The target is a TfoX/Sxy family protein from a Deltaproteobacteria bacterium.

Target sequence: MEKPTEAIVRLFHSLIPGDPAVERRSMFGMPCAFVNGQMFLGTFEDSLVLRVGPTRAAALHGEAGLAVFSPPRGGAWKEYLQVSPTLLGDNSRLPGLVDEALTFTAAAPPKKKAAPRRAPKQAPKT

Starting minibinder sequence: QSWEEKVKEVKKEIKELLERLEKEAKEHPELEEKIKEVKRMAYYFPFRLMAINEDEEDELEELKKELEELKNQ

This is the structural model for those sequences.
């Protein structure tokens, strides 16, 4: 599977918060949502990807349909939760998780100051 | 060069890769599964590009390096 499914794109659009600070962008048929220029909700293959922070992503990892985002290259993105709606089975949790990602990302400090650092992707765990 | 211009250049490179992979799939149906796997890896780059915060130049340069490596497979 090389691009987001129509089903996940429709689900993404149904989940966009009404907050006027939220900005939608799309690249190559991959819609994503931003707050303060930082992505908090995205689409990848048949999944949603939510920036909830490393503590929450780790806490949720392993529940049905929930995992720390592990892309095909570059190791795990520790701040990001990957949500598979097929495995989750019930979408009622999704608005709450999206609101959590919006809140986390809106409050997140700037990634760059003066010195180079890794982006939101974190080094793999041991 | 502005951040927006840097992002636009990377988007162009990704677009060219995806177009090349589509053409190769049509010309070489015997390679369909290999090309499909490379396309899956190629679609990671737009997602990663959108996740990089503005002015994170180190992350953008690392992305460009990885993209070049994929283009040469």
């Amino acid at each position: 599977m090389e691009k987001p499914t129509e089903a996940i794109v429709r689900l993404f659009h149904s989940l966009i918060p009404g907050d006027p600070a939220v900005e939608r962008r799309s690249m190559f048929g991959m819609p994503c949502a931003f707050v303060n220029g930082q992505m908090f909700l995205g689409t990848f293959e048949d999944s949603l990807v939510l920036r909830v922070g490393p503590t929450r992503a780790a806490a949720l990892h392993g529940e049905a349909g929930l995992a720390v985002f592990s892309p095909p290259r570059g190791g795990a993105w520790k701040e990001y939760l990957q949500v598979s709606p097929t495995l989750l089975g019930d979408n009622s949790r999704l608005p709450g998780l999206v609101d959590e990602a919006l809140t986390f990302t809106a409050a997140a400090p700037p990634k760059k100051k003066a010195a180079p650092r890794r982006a939101p992707k974190q080094a793999p765990k041991t | 060069q502005s951040w927006e211009e840097k992002v636009k250049e990377v988007k162009k490179e990704i677009k060219e890769l995806l177009e090349r992979l589509e053409k190769e799939a049509k010309e070489h149906p015997e390679l369909e599964e290999k090309i499909k796997e490379v396309k899956r890896m190629a679609y990671y780059f737009p997602f990663r590009l959108m996740a990089i915060n503005e002015d994170e130049e180190d992350e953008l340069e690392e992305l460009k390096k990885e993209l070049e490596e994929l283009k040469n497979q």

All structures and outcomes described here came from computational prediction, and none was measured in a binding experiment.

## Design 1: R40V

The starting binder was the first reference, meaning the best design so far. R40V replaced an arginine in its second helix that formed a salt bridge with target E45 and rested against target P72.

The design came out behind in the prediction and was dropped. It could not be placed reliably on the target, so its contacts were unknown. A short, uncharged valine cannot form a salt bridge, which may explain the loss.

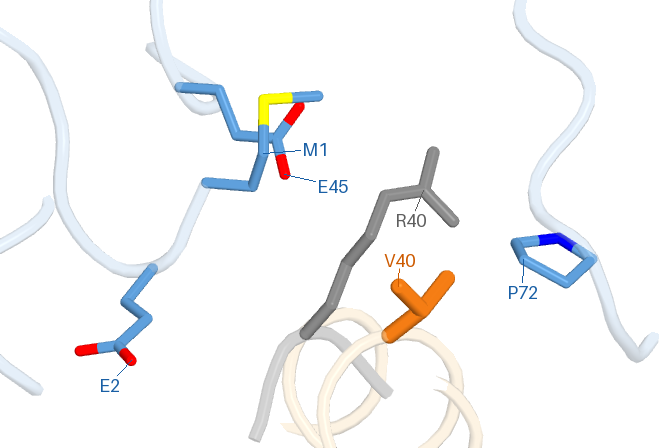
Binder change R40V near target E2, E45 and P72, with the old side chain gray, the new one orange and target residues blue. Throughout, dashed lines are the polar contacts of just the one model drawn; some don't hold up in repeat predictions, and the text doesn't count them.

## Design 2: R48A

Further along helix 2, R48A shortened an arginine that lay against target W77.

Computed binding went up, and this design became the reference. Alanine still touched W77. A methyl group was apparently enough beside the indole ring, perhaps sparing the cost of confining a long, charged side chain.

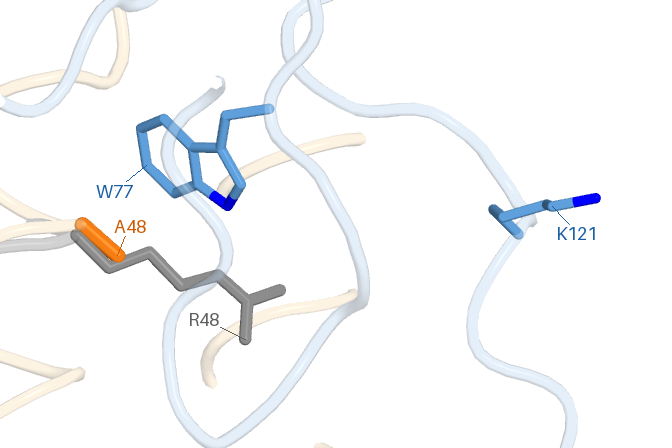
Binder change R48A with target W77 and K121.

## Design 3: A51F

About a turn later, binder A51 also touched target W77. A51F gave it an aromatic ring.

Predicted affinity was lower, so alanine stayed. The phenylalanine kept W77 and reached target M39 and Y80 as well. Extra contacts need not mean a better fit, and the rigid ring may have been awkward to accommodate.

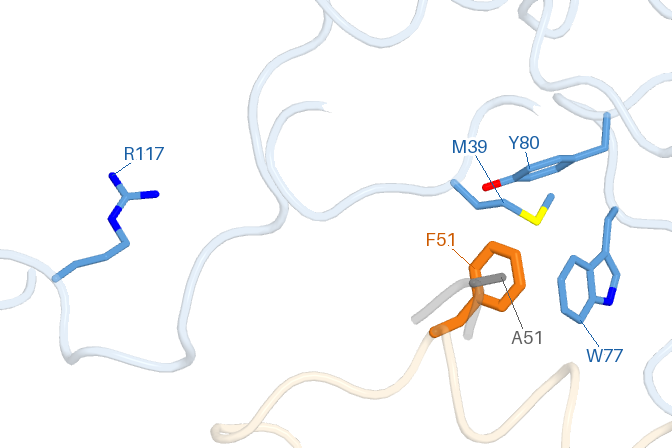
Binder change A51F among target M39, W77 and Y80.

## Design 4: K39P

K39P put proline into helix 2, in place of a lysine that leaned on target E2.

The change was predicted to be damaging and was discarded. Proline only grazed E2, and target P72 now met binder M41 instead of R40. Proline lacks the backbone NH needed for helical hydrogen bonding, so it may have distorted the helix.

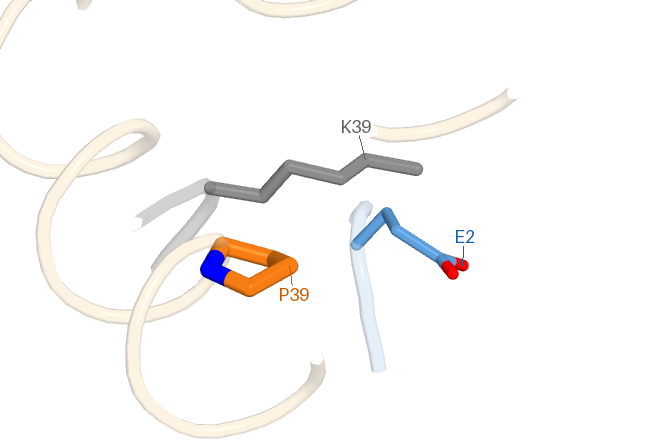
Binder change K39P beside target E2.

## Design 5: F47D, E56G and D58G

Binder F47, in helix 2, sat among target M30, M39, F44, V49, F69 and W77. F47D was combined with E56G in the following loop and D58G in helix 3, where neither original residue had a steady target contact.

Computed binding fell sharply, and the reference stood. The model found no dependable arrangement for the complex. Putting a carboxylate into a hydrophobic pocket was the likeliest cause, although the glycines could also have loosened the fold.

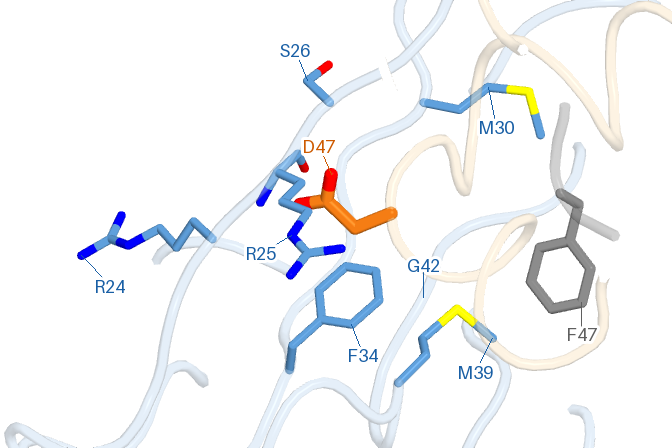
Binder change F47D, overlaid on the reference pose, near target M30, F34 and M39.

## Design 6: F47L

F47L exchanged the same phenylalanine, in its nonpolar target pocket, for a smaller hydrophobic residue.

This design came out ahead in the prediction and became the reference, with R48A retained. Leucine kept target M39, F44, F69 and W77 but no longer reached M30 or V49. Binder Y44 gained contact with target P72 as R40 lost it. The compact, branched side chain may have let the helix settle more comfortably.

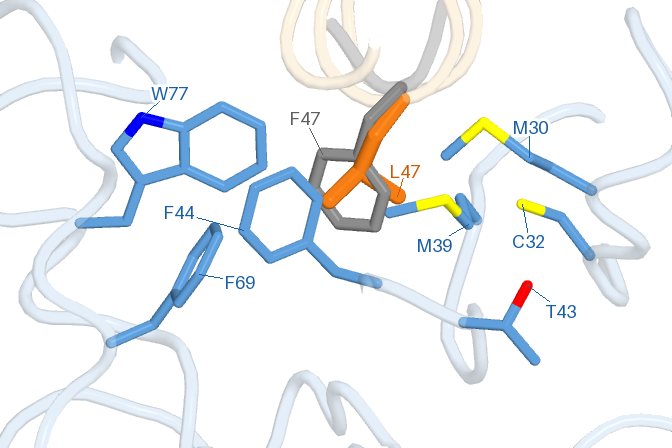
Binder change F47L among target M30, M39, F44, F69 and W77.

## Design 7: N53P

In the loop after helix 2, N53P replaced an asparagine that touched target Q38.

The change was predicted to be tolerated, but without a gain it was not adopted. Proline lay against target K111 instead, and binder M41 picked up target R73. Loops often accommodate proline more readily than helices do.

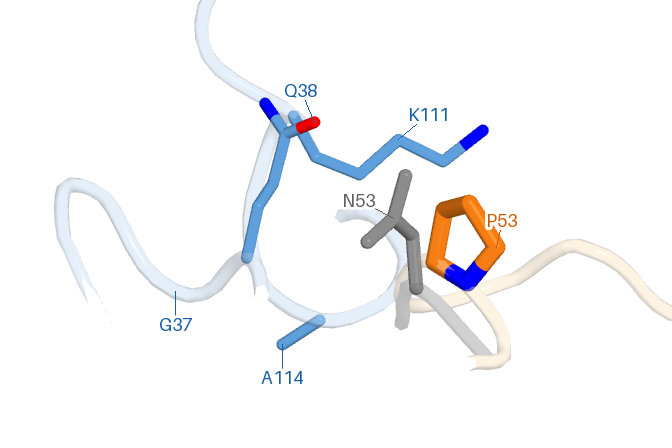
Binder change N53P near target Q38 and K111.

## Design 8: Y44G, P46A and N53P

N53P, at the loop's contact with target Q38, was now paired with Y44G and P46A in helix 2. Binder Y44 had lain across target F44, P71, P72, R73 and W77 and hydrogen-bonded to R118. Binder P46 had touched target M27, F28 and M30.

Predicted affinity was higher, and all three changes entered the reference. G44 only brushed target F44, A46 kept F28, and P53 skimmed K111. Binder R40 regained target P72, M41 met R73 and Y43 met F28, while M50 lost F34.

Removing a bulky ring and a helical proline may have let the helix reseat. Since N53P alone had made little difference, the helix changes were the likelier source of the gain, but their roles could not be separated.

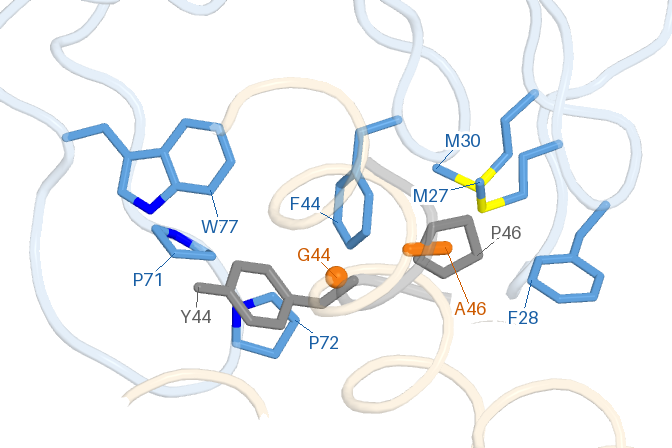
Binder changes Y44G and P46A near target M27, F28, F44, P72 and W77.

## Design 9: R40N

Binder R40 now touched target E2 and P72 and still formed its salt bridge with E45. R40N substituted a shorter, neutral polar group.

Computed binding went down, so arginine remained. Asparagine hydrogen-bonded to E45 but lost the other contacts. Together with R40V, this suggested that the site rewarded arginine's length and positive charge.

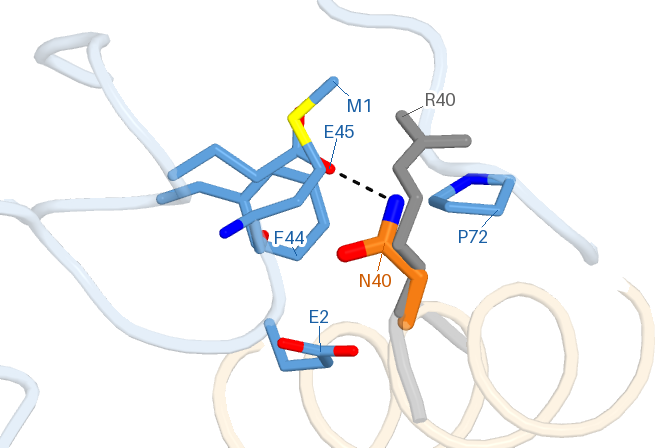
Binder change R40N near target E2, E45 and P72.

## Design 10: D55G

D55G removed a side chain from the binder loop after helix 2, where aspartate had no consistent target partner.

Predicted affinity was essentially unchanged, as was the reference. Glycine found no steady partner either, though binder M41 gained target P72. This position probably contributed little to the interface.

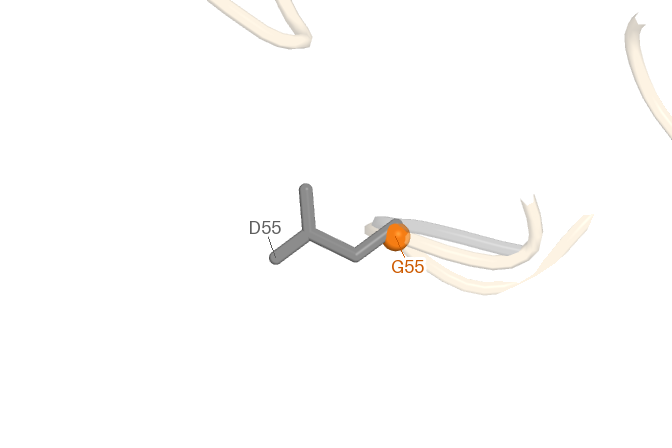
Binder change D55G, with the old binder overlaid on the new pose and no target residue near enough to draw.

## Design 11: L47M

Binder L47 was nestled against target M39, F44, F69 and W77. L47M made this side chain longer and unbranched.

The design came out far behind in the prediction and was set aside. Methionine reached target M30, G42 and V49 but lost F44. Binder A46 gained target M27, while M41 lost R73 and A51 lost M39. The longer reach may have shifted the helix, though the contacts did not explain so large a drop.

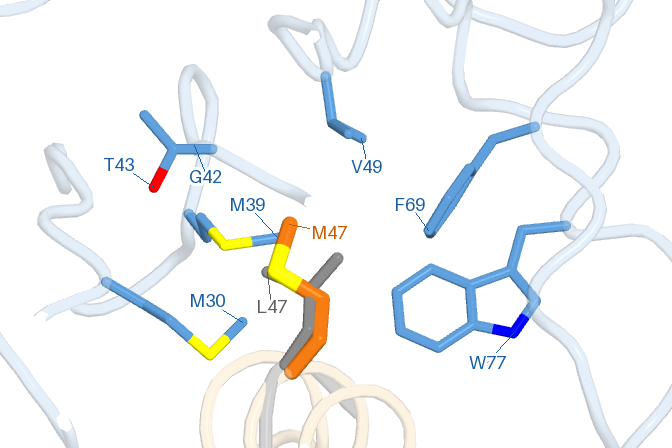
Binder change L47M among target M30, M39, G42, V49 and W77.

## Design 12: L47F

L47F restored the starting phenylalanine where leucine met target M39, F44, F69 and W77.

The reversal was predicted to be damaging, though less so than methionine, and leucine stayed. The ring likewise gave up target F44 for M30, G42 and V49, and binder A51 again lost M39. Leucine had now been favored over phenylalanine in two backgrounds, suggesting that shape mattered as well as hydrophobicity.

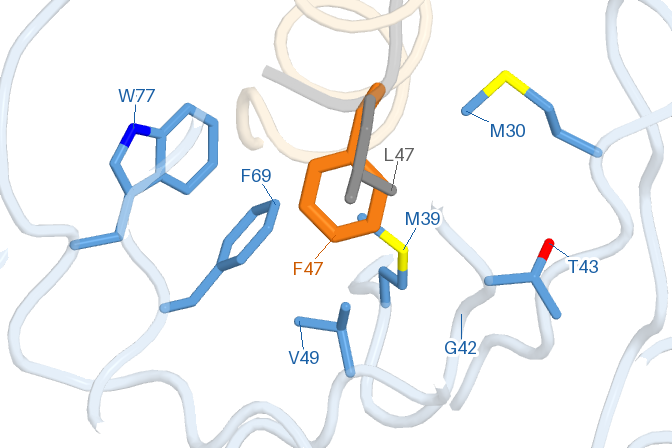
Binder change L47F among target M30, M39, V49, F69 and W77.

## Design 13: K11E

In helix 1, K11E reversed the charge of a lysine lying against target M27 and F28.

Computed binding held about level, and the reference kept lysine. Glutamate touched the same residues. These nonpolar partners probably engaged the hydrocarbon stem of either side chain, whatever the charge at its tip.

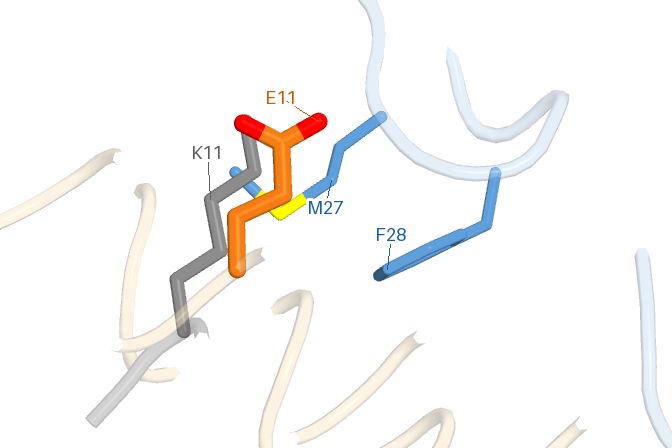
Binder change K11E beside target M27 and F28.

## Design 14: R40A, A48V and M50F

Three changes fell in helix 2. R40A removed the arginine at target E2, E45 and P72, A48V enlarged the alanine on W77, and M50F replaced a methionine touching M27 and C32.

Predicted affinity was much lower, and none was kept. A40 had no salt bridge and only faint contacts. V48 stayed on W77, and F50 added target S26 and F34. Binder A46 gained target M27 and L47 gained M30, but L49 lost M27 and A51 lost M39. Losing R40 probably contributed, given the earlier results, but the effects of the two bulkier residues were not isolated.

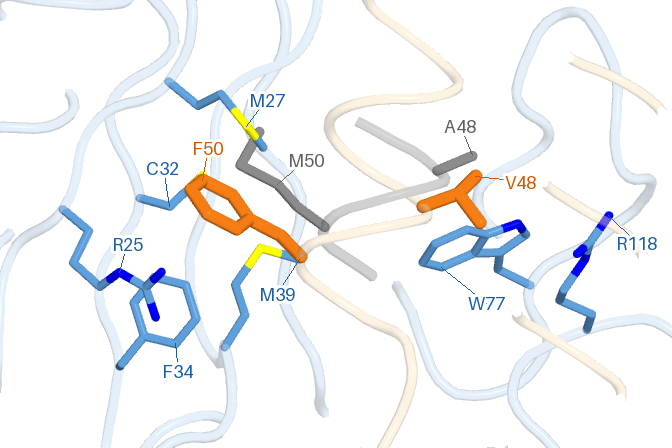
Binder changes M50F and A48V near target M27, C32, F34 and W77.

## Design 15: K36I

K36I put a branched hydrophobic residue into helix 2, where lysine had touched target E2.

The design came out about even in the prediction and was not retained. Isoleucine just skimmed target M1 and E2, while binder K39 formed a salt bridge with E2. That neighboring lysine may have compensated.

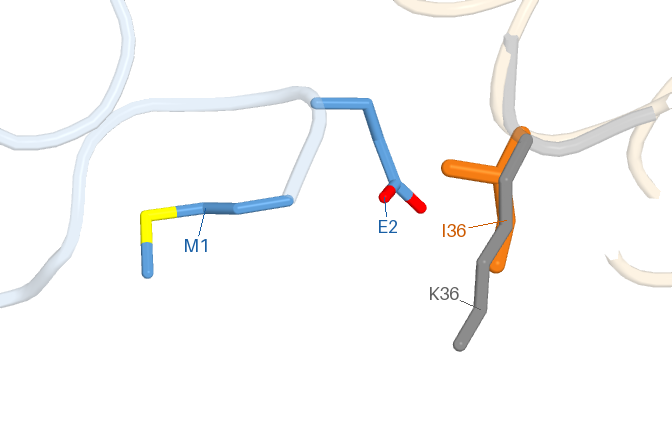
Binder change K36I near target M1 and E2.

## Design 16: L18Y

Binder L18, in helix 1, rested on target F28. L18Y introduced a ring bearing a hydroxyl.

Computed binding hardly moved, so leucine remained. Tyrosine left F28 to touch and hydrogen-bond with target E2, and binder L47 and M50 both gained target M30. The new interactions may simply have balanced the lost one.

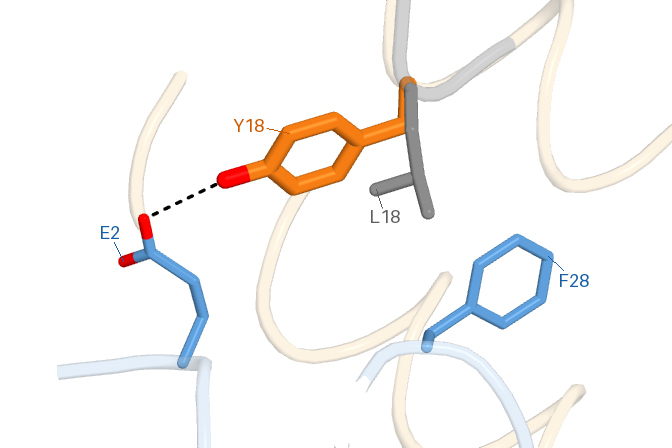
Binder change L18Y with target E2 and F28.

## Design 17: A51E

A51E placed an acidic side chain in helix 2, where alanine now touched target M39 and W77.

This was predicted to be tolerated, with no advantage to carry forward. Glutamate kept both contacts and hydrogen-bonded to target Y80, while binder M50 gained target S26. Flexibility and a polar partner may have let it fit where phenylalanine had fared poorly, although the references differed.

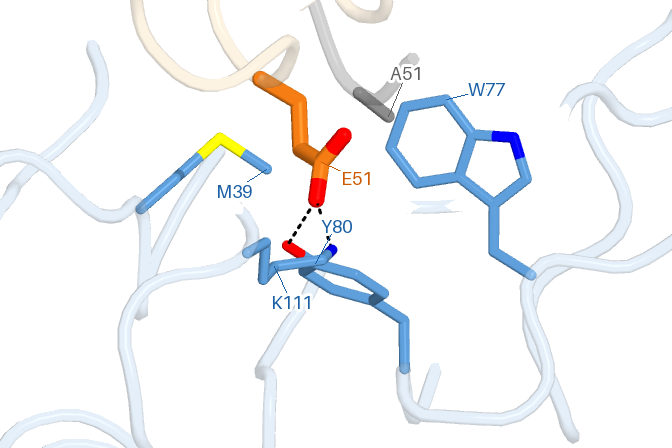
Binder change A51E among target M39, W77 and Y80.

## Design 18: E66D

In helix 3, E66D shortened a glutamate that made only glancing contact with target R73.

Predicted affinity stayed much the same, and glutamate was kept. Aspartate's contact with R73 was equally faint, so the shortening probably had little to disturb.

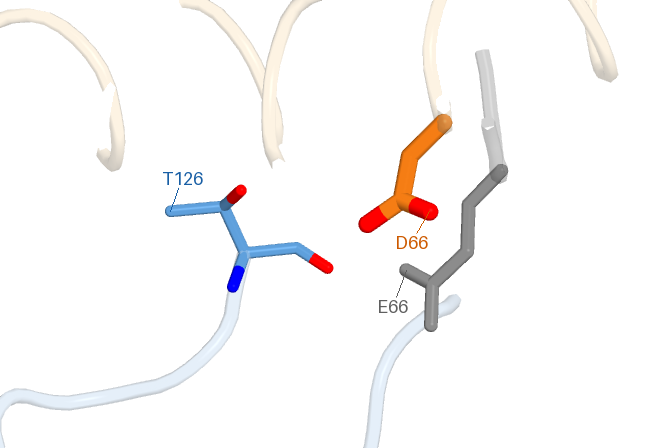
Binder change E66D with target T126.

## Design 19: P53A

P53A replaced the binder's loop proline, which only brushed target K111.

Computed binding showed no clear shift, leaving the reference in place. Alanine grazed target G37 and Q38, while binder L47 gained target M30 and A51 lost M39. With asparagine, proline and alanine giving similar results, this position appeared permissive.

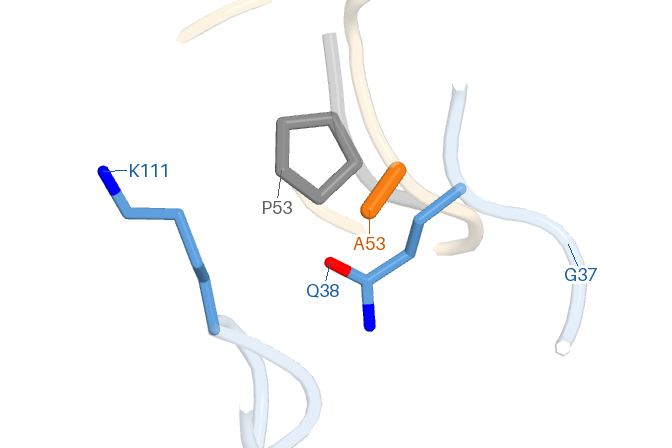
Binder change P53A near target G37, Q38 and K111.

## What the predictions favor

The best overall was design 8, carrying Y44G, P46A, F47L, R48A and N53P. It came out far ahead of the starting binder in the prediction, with a confidently modelled interface.

Final sequence: QSWEEKVKEVKKEIKELLERLEKEAKEHPELEEKIKEVKRMAYGFALALMAIPEDEEDELEELKKELEELKNQ

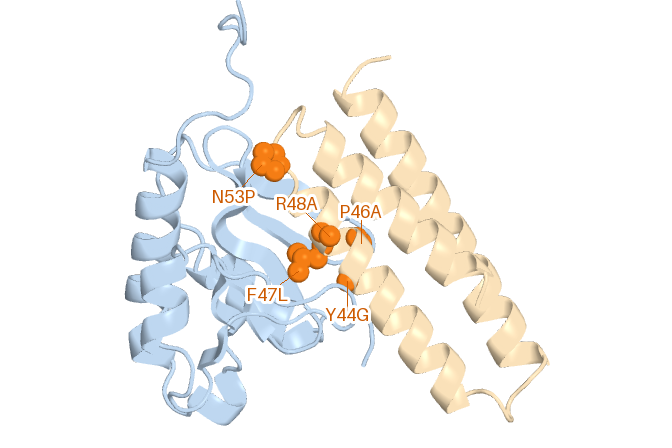
The final complex, with the target pale blue, the binder pale orange and side chains that differ from the start shown as orange spheres.

Binder helix 2 carried most of the interface. The predictions favored leucine at 47, against target M39, F44, F69 and W77, and arginine at 40, paired with target E45. Beside W77, they preferred alanine to arginine at 48 and accepted alanine or glutamate at 51. Small residues at 44 and 46 were favored as part of a combined change.

Binder K11, I14, K15, L18, Y43 and A46 covered target F28, L49 and M50 met M27, and E69 formed a salt bridge with R73. Most of these were never varied alone, so their requirements remained uncertain. Binder positions 11, 18, 36, 53, 55 and 66 accepted the alternatives tried.

The predictions argued against shorter, neutral residues at 40, proline at 39, phenylalanine at 51, and methionine, phenylalanine or probably a charged group at 47. Overall, they favored compact nonpolar side chains on the target's hydrophobic face, with a long, positively charged one reaching E45.